The target was an archaeal Rad60/SUMO-like domain-containing protein.

Target sequence: MMIQVEDSRTGKLIKLDVKEHHKIERIVDIILKHMGLLQENRSYTLVLDGKELNPQLTIEDCIHKMGLKENDKLTLWARVVGGAW

Starting nanobody, numbered sequentially along the chain: EVQLVESGGGLVQAGGSLRLSCAASGFDIKGFDMDWYRQAPGKQRVVVASIDPEFLKFYSNSVKGRFTISRDNAKNTVYLQMNSLKPEDTAVYYCAAEEFNRNRGKTKIYWGQGTQVTVSS

Modelled complex:
Amino acid sequence: MMIQVEDSRTGKLIKLDVKEHHKIERIVDIILKHMGLLQENRSYTLVLDGKELNPQLTIEDCIHKMGLKENDKLTLWARVVGGAW
Amino acid sequence: EVQLVESGGGLVQAGGSLRLSCAASGFDIKGFDMDWYRQAPGKQRVVVASIDPEFLKFYSNSVKGRFTISRDNAKNTVYLQMNSLKPEDTAVYYCAAEEFNRNRGKTKIYWGQGTQVTVSS
Repeated sequence: MMIQVEDSRTGKLIKLDVKEHHKIERIVDIILKHMGLLQENRSYTLVLDGKELNPQLTIEDCIHKMGLKENDKLTLWARVVGGAW
Repeated sequence: EVQLVESGGGLVQAGGSLRLSCAASGFDIKGFDMDWYRQAPGKQRVVVASIDPEFLKFYSNSVKGRFTISRDNAKNTVYLQMNSLKPEDTAVYYCAAEEFNRNRGKTKIYWGQGTQVTVSS
């Protein structure tokens, strides 16, 4: 299924074709790779409709539990130690 | 010897299709992120599609819905199906293999020699 991911800081948009067995943590890793963010010592999270996706969930979990659907747009957010982002 | 050999490039009219192939030898692609890059004249080489060992696929915004990357690990080959081609898709297309499992580190990349794609209007 196709999803879109926007970097909340820059507005950069990328597209991913994901399968139900893919974990959110791996999807985040691929996003960071292509956005040039793998070298940063920061935590990142994906957000769907204001709800943070647990990294241990699969795409299947997100479809059934979080309402993820075809062509949804997710937002990548950076976390800062000791503060909300 | 590690080698990536691209094929399937050529001259095509706008709106047409081409299928690129990348045959790997000297290593097993199964454990690698496999990429297609392109380089237009006078421009930087940029990624257009990637596929990881678990078949997670990435596409640049410029090729959205028109290109499909796939891999056949048994044939040690990666493909790029290019549909609805536009003159701006004209470039040398390169296959690349990147190490999977690099956590927060430099990725080793193996490059093919490239295949020319030319789209006329």

All structures and binding effects described here were predicted by computation, and none was measured.

## Mutant 1: L56V, R104L, G105N

The binder received L56V in CDR2 and R104L and G105N in CDR3. L56 had rested against target H22, I27 and I30, while the other two only grazed the region around target Q39. The predicted outcome was a large decline in binding. No reliable pose emerged, and the blame could not be divided among the mutations.

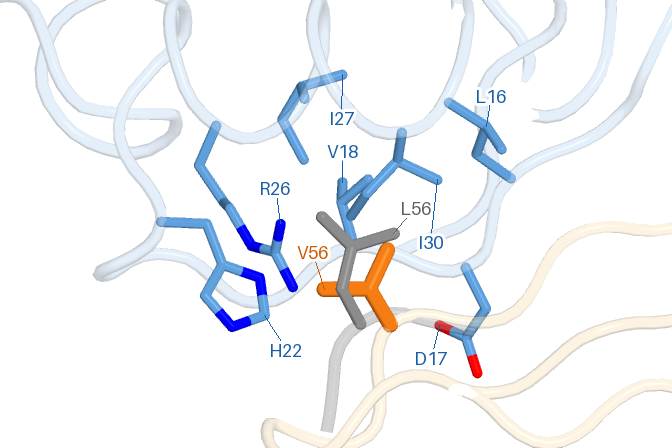
L56V near target H22, I27 and I30, with the old side chain gray, the new one orange and target residues blue. Throughout, dashed lines are the polar contacts of just the one model drawn; some don't hold up in repeat predictions, and the text doesn't count them.

## Mutant 2: L56K

With the starting design still the baseline, L56K alone replaced the leucine touching target H22, I27 and I30. Predicted binding was far weaker. The mutant could not be placed reliably, probably because a charged amine suited neither the target's isoleucines nor its nearby R26.

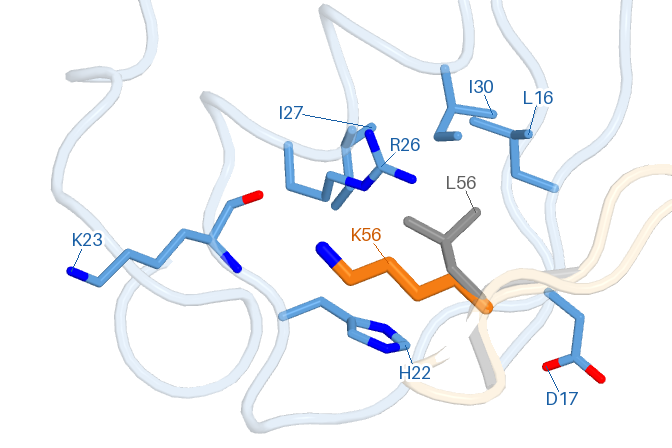
L56K laid onto the earlier pose, near target H22, R26, I27 and I30.

## Mutant 3: F58T

F58T removed a CDR2 ring that lay against target I14, L16 and H34. Affinity was estimated to be close to that of the baseline, which was kept. Threonine still reached I14 and H34, and new contacts elsewhere, including binder V47 with target H34, may have offset the loss of L16.

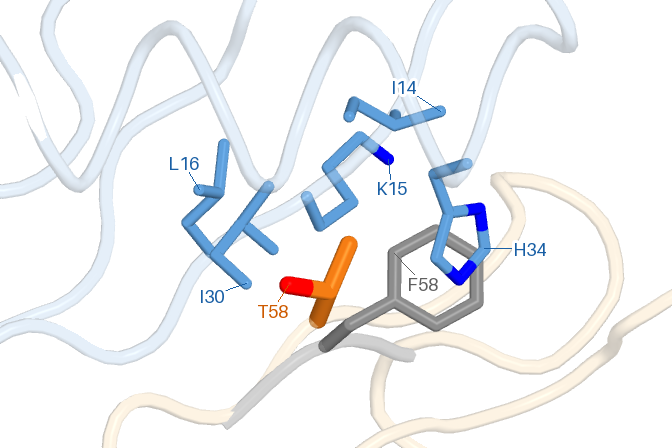
F58T beside target I14, L16 and H34.

## Mutant 4: F100R

F100R replaced a CDR3 phenylalanine that leaned on target R26. Modeling suggested that the binder lost affinity. The arginine stayed against R26, so repulsion between the positive charges was the likely cause.

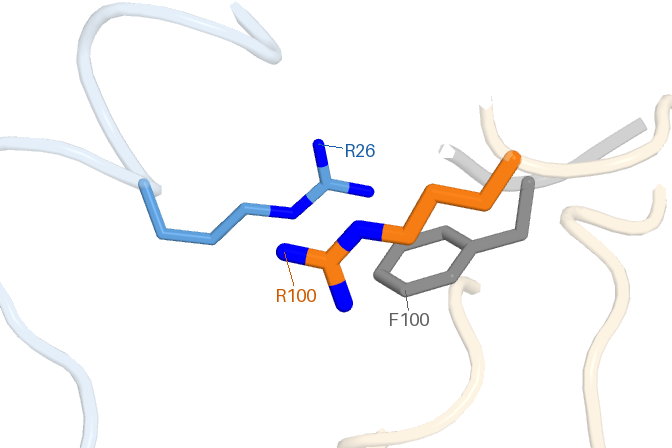
F100R beside target R26.

## Mutant 5: D33Q, Y59D, K106L

D33Q, Y59D and K106L altered one residue in each CDR. Binder D33 had formed salt bridges with target R26 and K33, Y59 had touched target M2 and paired backbones with K15, and binder K106 had no lasting partner. The computed result was a decline in binding. The pose shifted, and those contacts disappeared along with the backbone pairing of binder K57 with target D17. Losing either the salt bridges or the pairing could have been responsible.

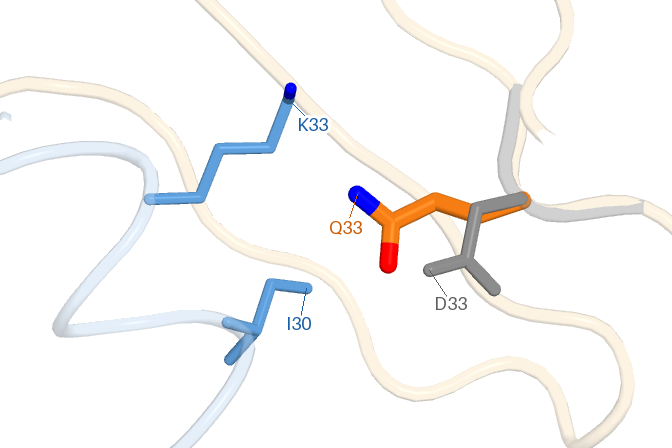
D33Q near target I30 and K33, with the old binder laid onto the new pose.

## Mutant 6: E54T

E54T shortened a CDR2 residue whose backbone was hydrogen-bonded to target H22. Binding was predicted to be stronger, and this mutant became the baseline. Threonine kept the backbone bond and added a side-chain bond to H22, suggesting that a short hydroxyl group suited the histidine. Elsewhere, binder S50 gained a hydrogen bond to target H34.

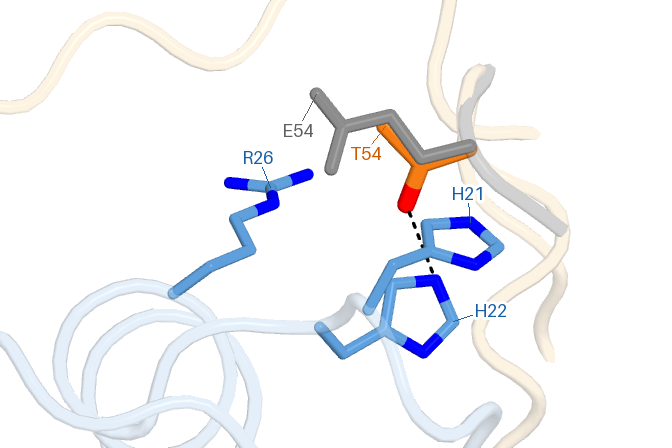
E54T beside target H21, H22 and R26.

## Mutant 7: L56E

L56E put an acid in place of the leucine lying on target H22, I27 and I30. Estimated affinity was far below that of the baseline. In a shifted pose, the glutamate met target K19 and H22, and binder T54 lost its bonds to H22. Since lysine had also fared badly, this nonpolar patch appeared to reject either charge.

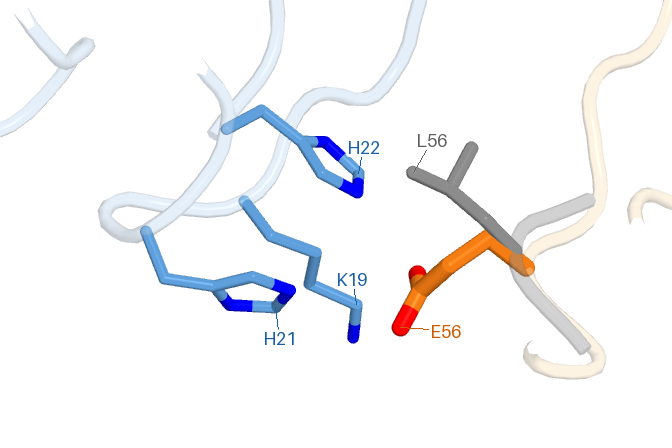
L56E near target K19, H21 and H22, with the old binder laid onto the new pose.

## Mutant 8: T54G

T54G removed the side chain that bonded to target H22. In the model, the binder lost affinity. Glycine's backbone bonded to target H21 and H22, but this apparently did not replace the hydroxyl, and a more flexible loop may have added to the cost.

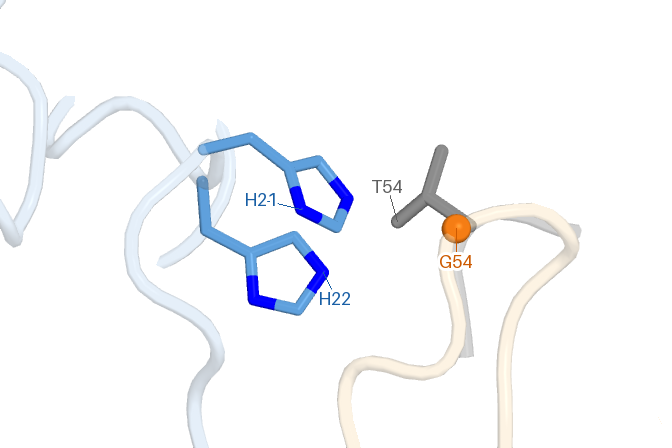
T54G beside target H21 and H22.

## Mutant 9: T54S

T54S took only the methyl group from the threonine bonded to target H22. Predicted binding was about the same, and threonine stayed in the baseline. Serine preserved the backbone and side-chain bonds. Read alongside glycine, it pointed to the hydroxyl as the useful feature.

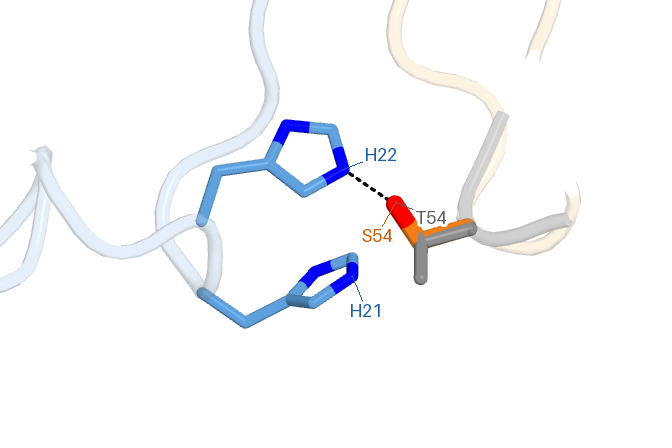
T54S beside target H21 and H22.

## Mutant 10: D33N, E98D

D33N neutralized the CDR1 aspartate that bridged target R26 and K33, while E98D shortened a CDR3 acid also paired with K33. The predicted outcome was an improvement, and both mutations were carried forward. N33 hydrogen-bonded to R26, D98 kept the salt bridge to K33, and binder F100 moved off R26. With other binder acids serving these basic residues, a charge at position 33 may have been unnecessary, although neither mutation was tested alone.

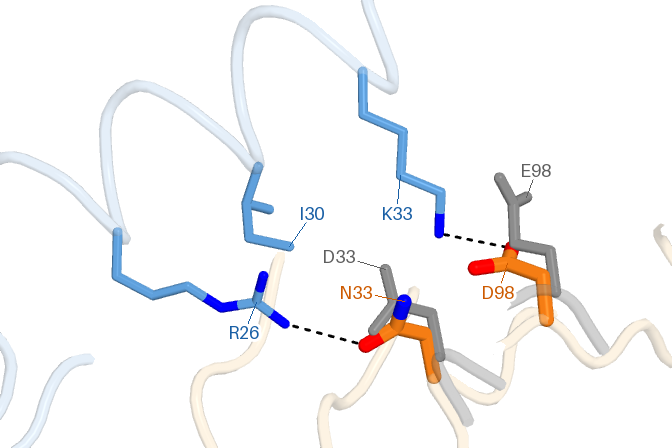
D33N and E98D beside target R26, I30 and K33.

## Mutant 11: N33D, L56I, F100E

The reversion N33D was combined with L56I and F100E. In the baseline, N33 bonded to target R26, L56 touched target V18, H22, R26, I27 and I30, and F100 lay on target D29, K33 and L38. Computed affinity was far lower than the baseline's. D33 regained its salt bridges, and I56 kept all the leucine's partners except V18. E100 paired with R26 but sat near the negative D29. That repulsion and the lost ring contacts may have contributed, but no single cause was isolated.

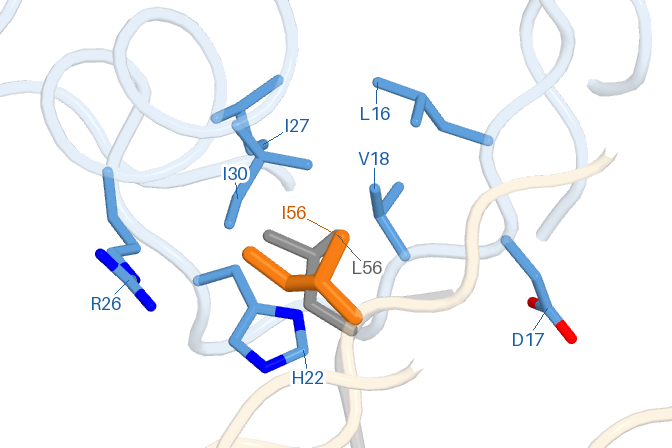
L56I beside target V18, H22, R26, I27 and I30.

## Mutant 12: R102K

R102K replaced a CDR3 arginine that formed salt bridges with target E25 and D29. Modeling indicated a loss of affinity. Lysine made neither bridge and only brushed D29, which suggested that arginine's reach and broad guanidinium group mattered beyond its charge.

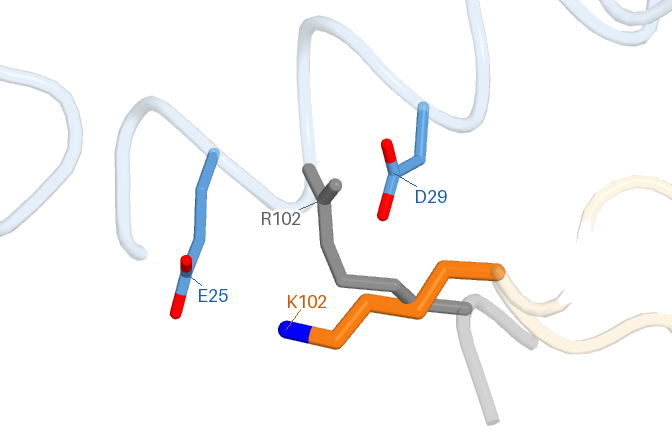
R102K beside target E25 and D29.

## Mutant 13: F58V

F58V exchanged the ring then touching target I14, I30 and H34 for a small branched side chain. The result was a predicted decline. Valine kept those partners and added target L16 and I31, so its own contacts did not explain the outcome. Elsewhere, packing was lost between binder K57 and target D17, and between binder F100 and target K33.

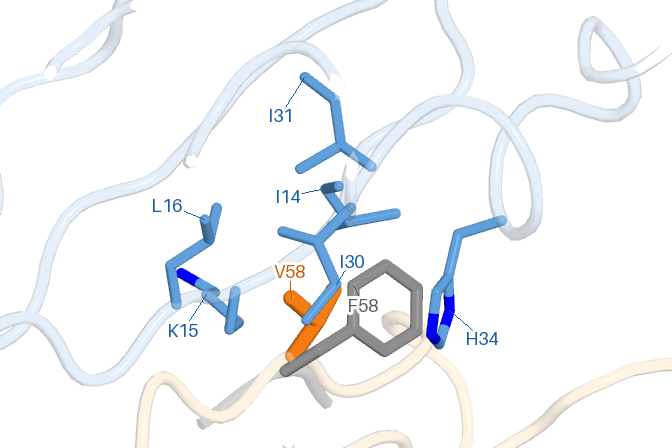
F58V among target I14, L16, I30, I31 and H34.

## Mutant 14: F58V, F100E

F58V and F100E removed two rings, the first resting on target I14, I30 and H34 and the second on target D29, K33 and L38. Modeled binding was weaker. Valine sat as before, E100 traded the ring's packing for a salt bridge with target R26, and binder R102 lost target E25. The new bridge apparently could not make up for the accompanying changes.

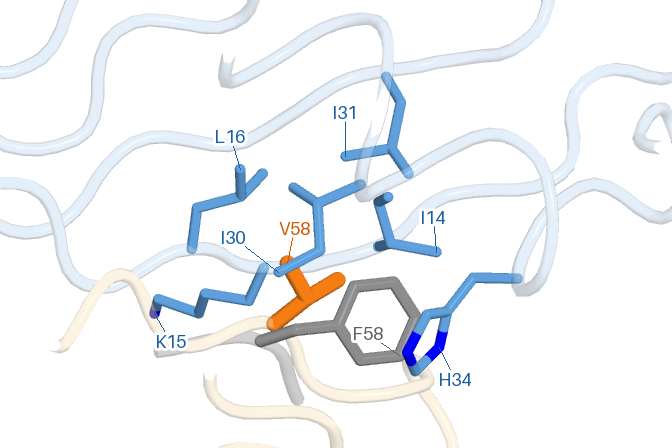
F58V in the double mutant, among target I14, L16, I30, I31 and H34.

## Mutant 15: L56Y, Y59I, K106Y

L56Y, Y59I and K106Y were introduced together. L56 had occupied the patch around target I27 and I30, Y59 had paired backbones with target K15, and K106 had skimmed target Q39. Affinity was estimated to be lower than the baseline's. The binder adopted a different pose, with Y56 at target H21 and R26, I59 lacking a stable partner, and Y106 engaging target D29, L32, K33, L38 and Q39. These CDR3 contacts seemingly did not compensate for displacing CDR2.

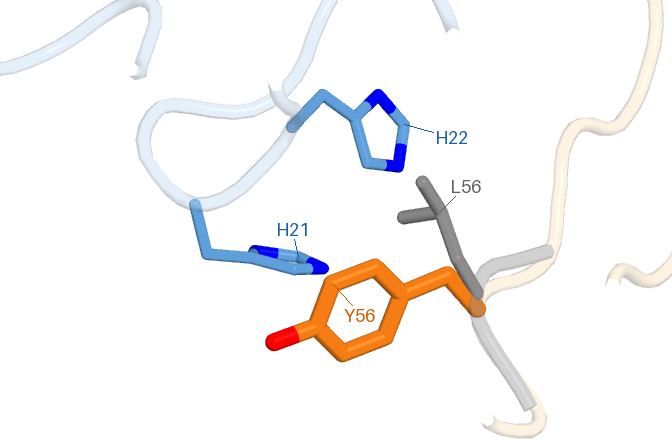
L56Y near target H21 and H22, with the old binder laid onto the new pose.

## Mutant 16: Y59F, N101G

Y59F removed the hydroxyl from the tyrosine paired with target K15, and N101G trimmed a CDR3 residue in faint contact with target R26. Modeling suggested that the binder lost affinity. Both positions kept their contacts, but binder S50, L56 and R102 lost interactions with target H34, R26 and E25, respectively. The effect may therefore have been indirect, perhaps through altered loop shape.

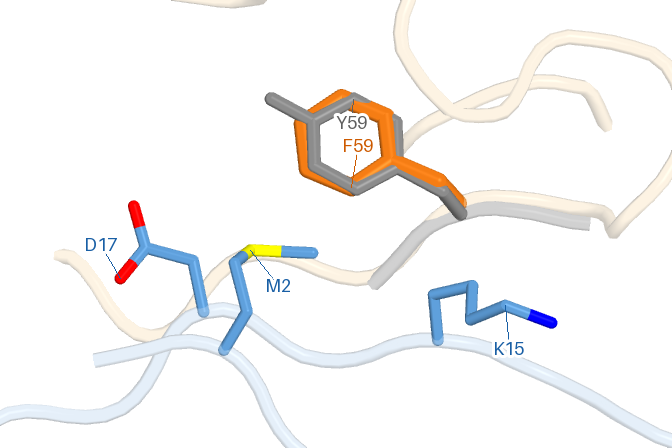
Y59F beside target M2, K15 and D17.

## Mutant 17: S50T, L56I, F58V

S50T, L56I and F58V placed three β-branched residues in CDR2. S50 had bonded to target H34, L56 had touched target V18, H22, R26, I27 and I30, and F58 had met target I14, I30 and H34. The predicted outcome was an improvement, and all three were kept. T50 held the bond to H34, I56 lost only V18, and V58 lay on I14, L16 and H34. Binder N33 and D52 gained packing against target K33 and I30, respectively.

F58V had been unfavorable alone, and L56I had appeared in a much poorer mutant, so the side chains may have fitted better as a set. Because S50T was never tested separately, its share remained unknown.

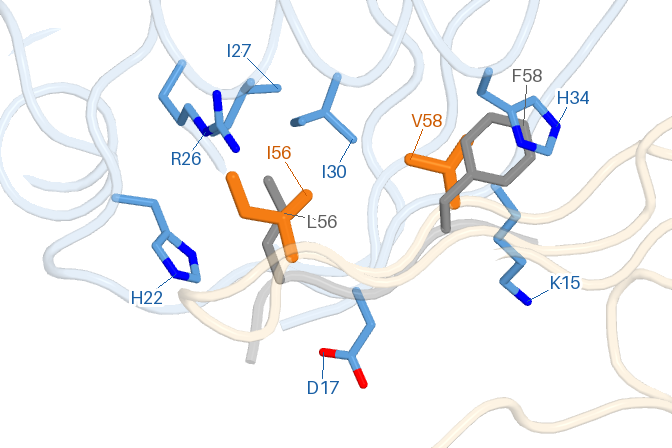
L56I and F58V near target H22, R26, I27, I30 and H34.

## What the predictions favored

The best design was mutant 17, which carried D33N, S50T, E54T, L56I, F58V and E98D and was predicted to bind far better than the starting nanobody.

Final sequence: EVQLVESGGGLVQAGGSLRLSCAASGFDIKGFNMDWYRQAPGKQRVVVATIDPTFIKVYSNSVKGRFTISRDNAKNTVYLQMNSLKPEDTAVYYCAADEFNRNRGKTKIYWGQGTQVTVSS

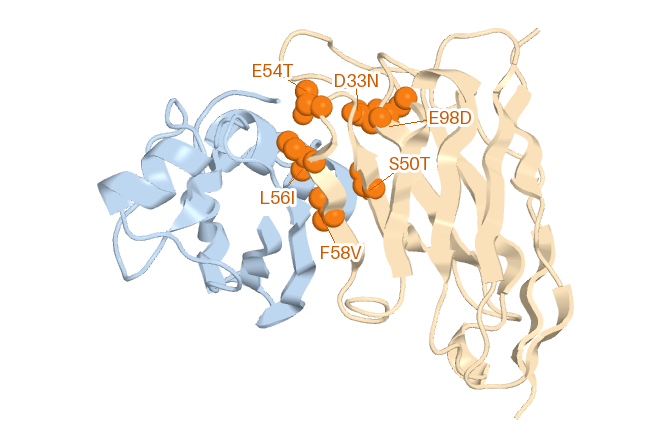
The final complex, with the target pale blue, the binder pale orange and side chains that differ from the start as orange spheres.

The predictions favored an interface built around binder CDR2. Position 56 called for leucine, or isoleucine with suitable neighbors, against target I27 and I30. Small hydroxyl side chains at 54 and 50 suited target H22 and H34, while the backbones of 57 and 59 paired with the target strand at D17 and K15. Position 58 covered target I14 and H34 with phenylalanine or threonine, and valine was favored only alongside T50 and I56.

Around this core, the preferred binder offered D52 and a neutral N33 to target R26, D35 and D98 to target K33, F100 to target D29 and L38, and R102 to target D29. The predictions disfavored either charge at binder position 56, glycine at 54, arginine at 100 and lysine at 102, as well as the combinations that put glutamate at 100 or broke the backbone pairing at 59.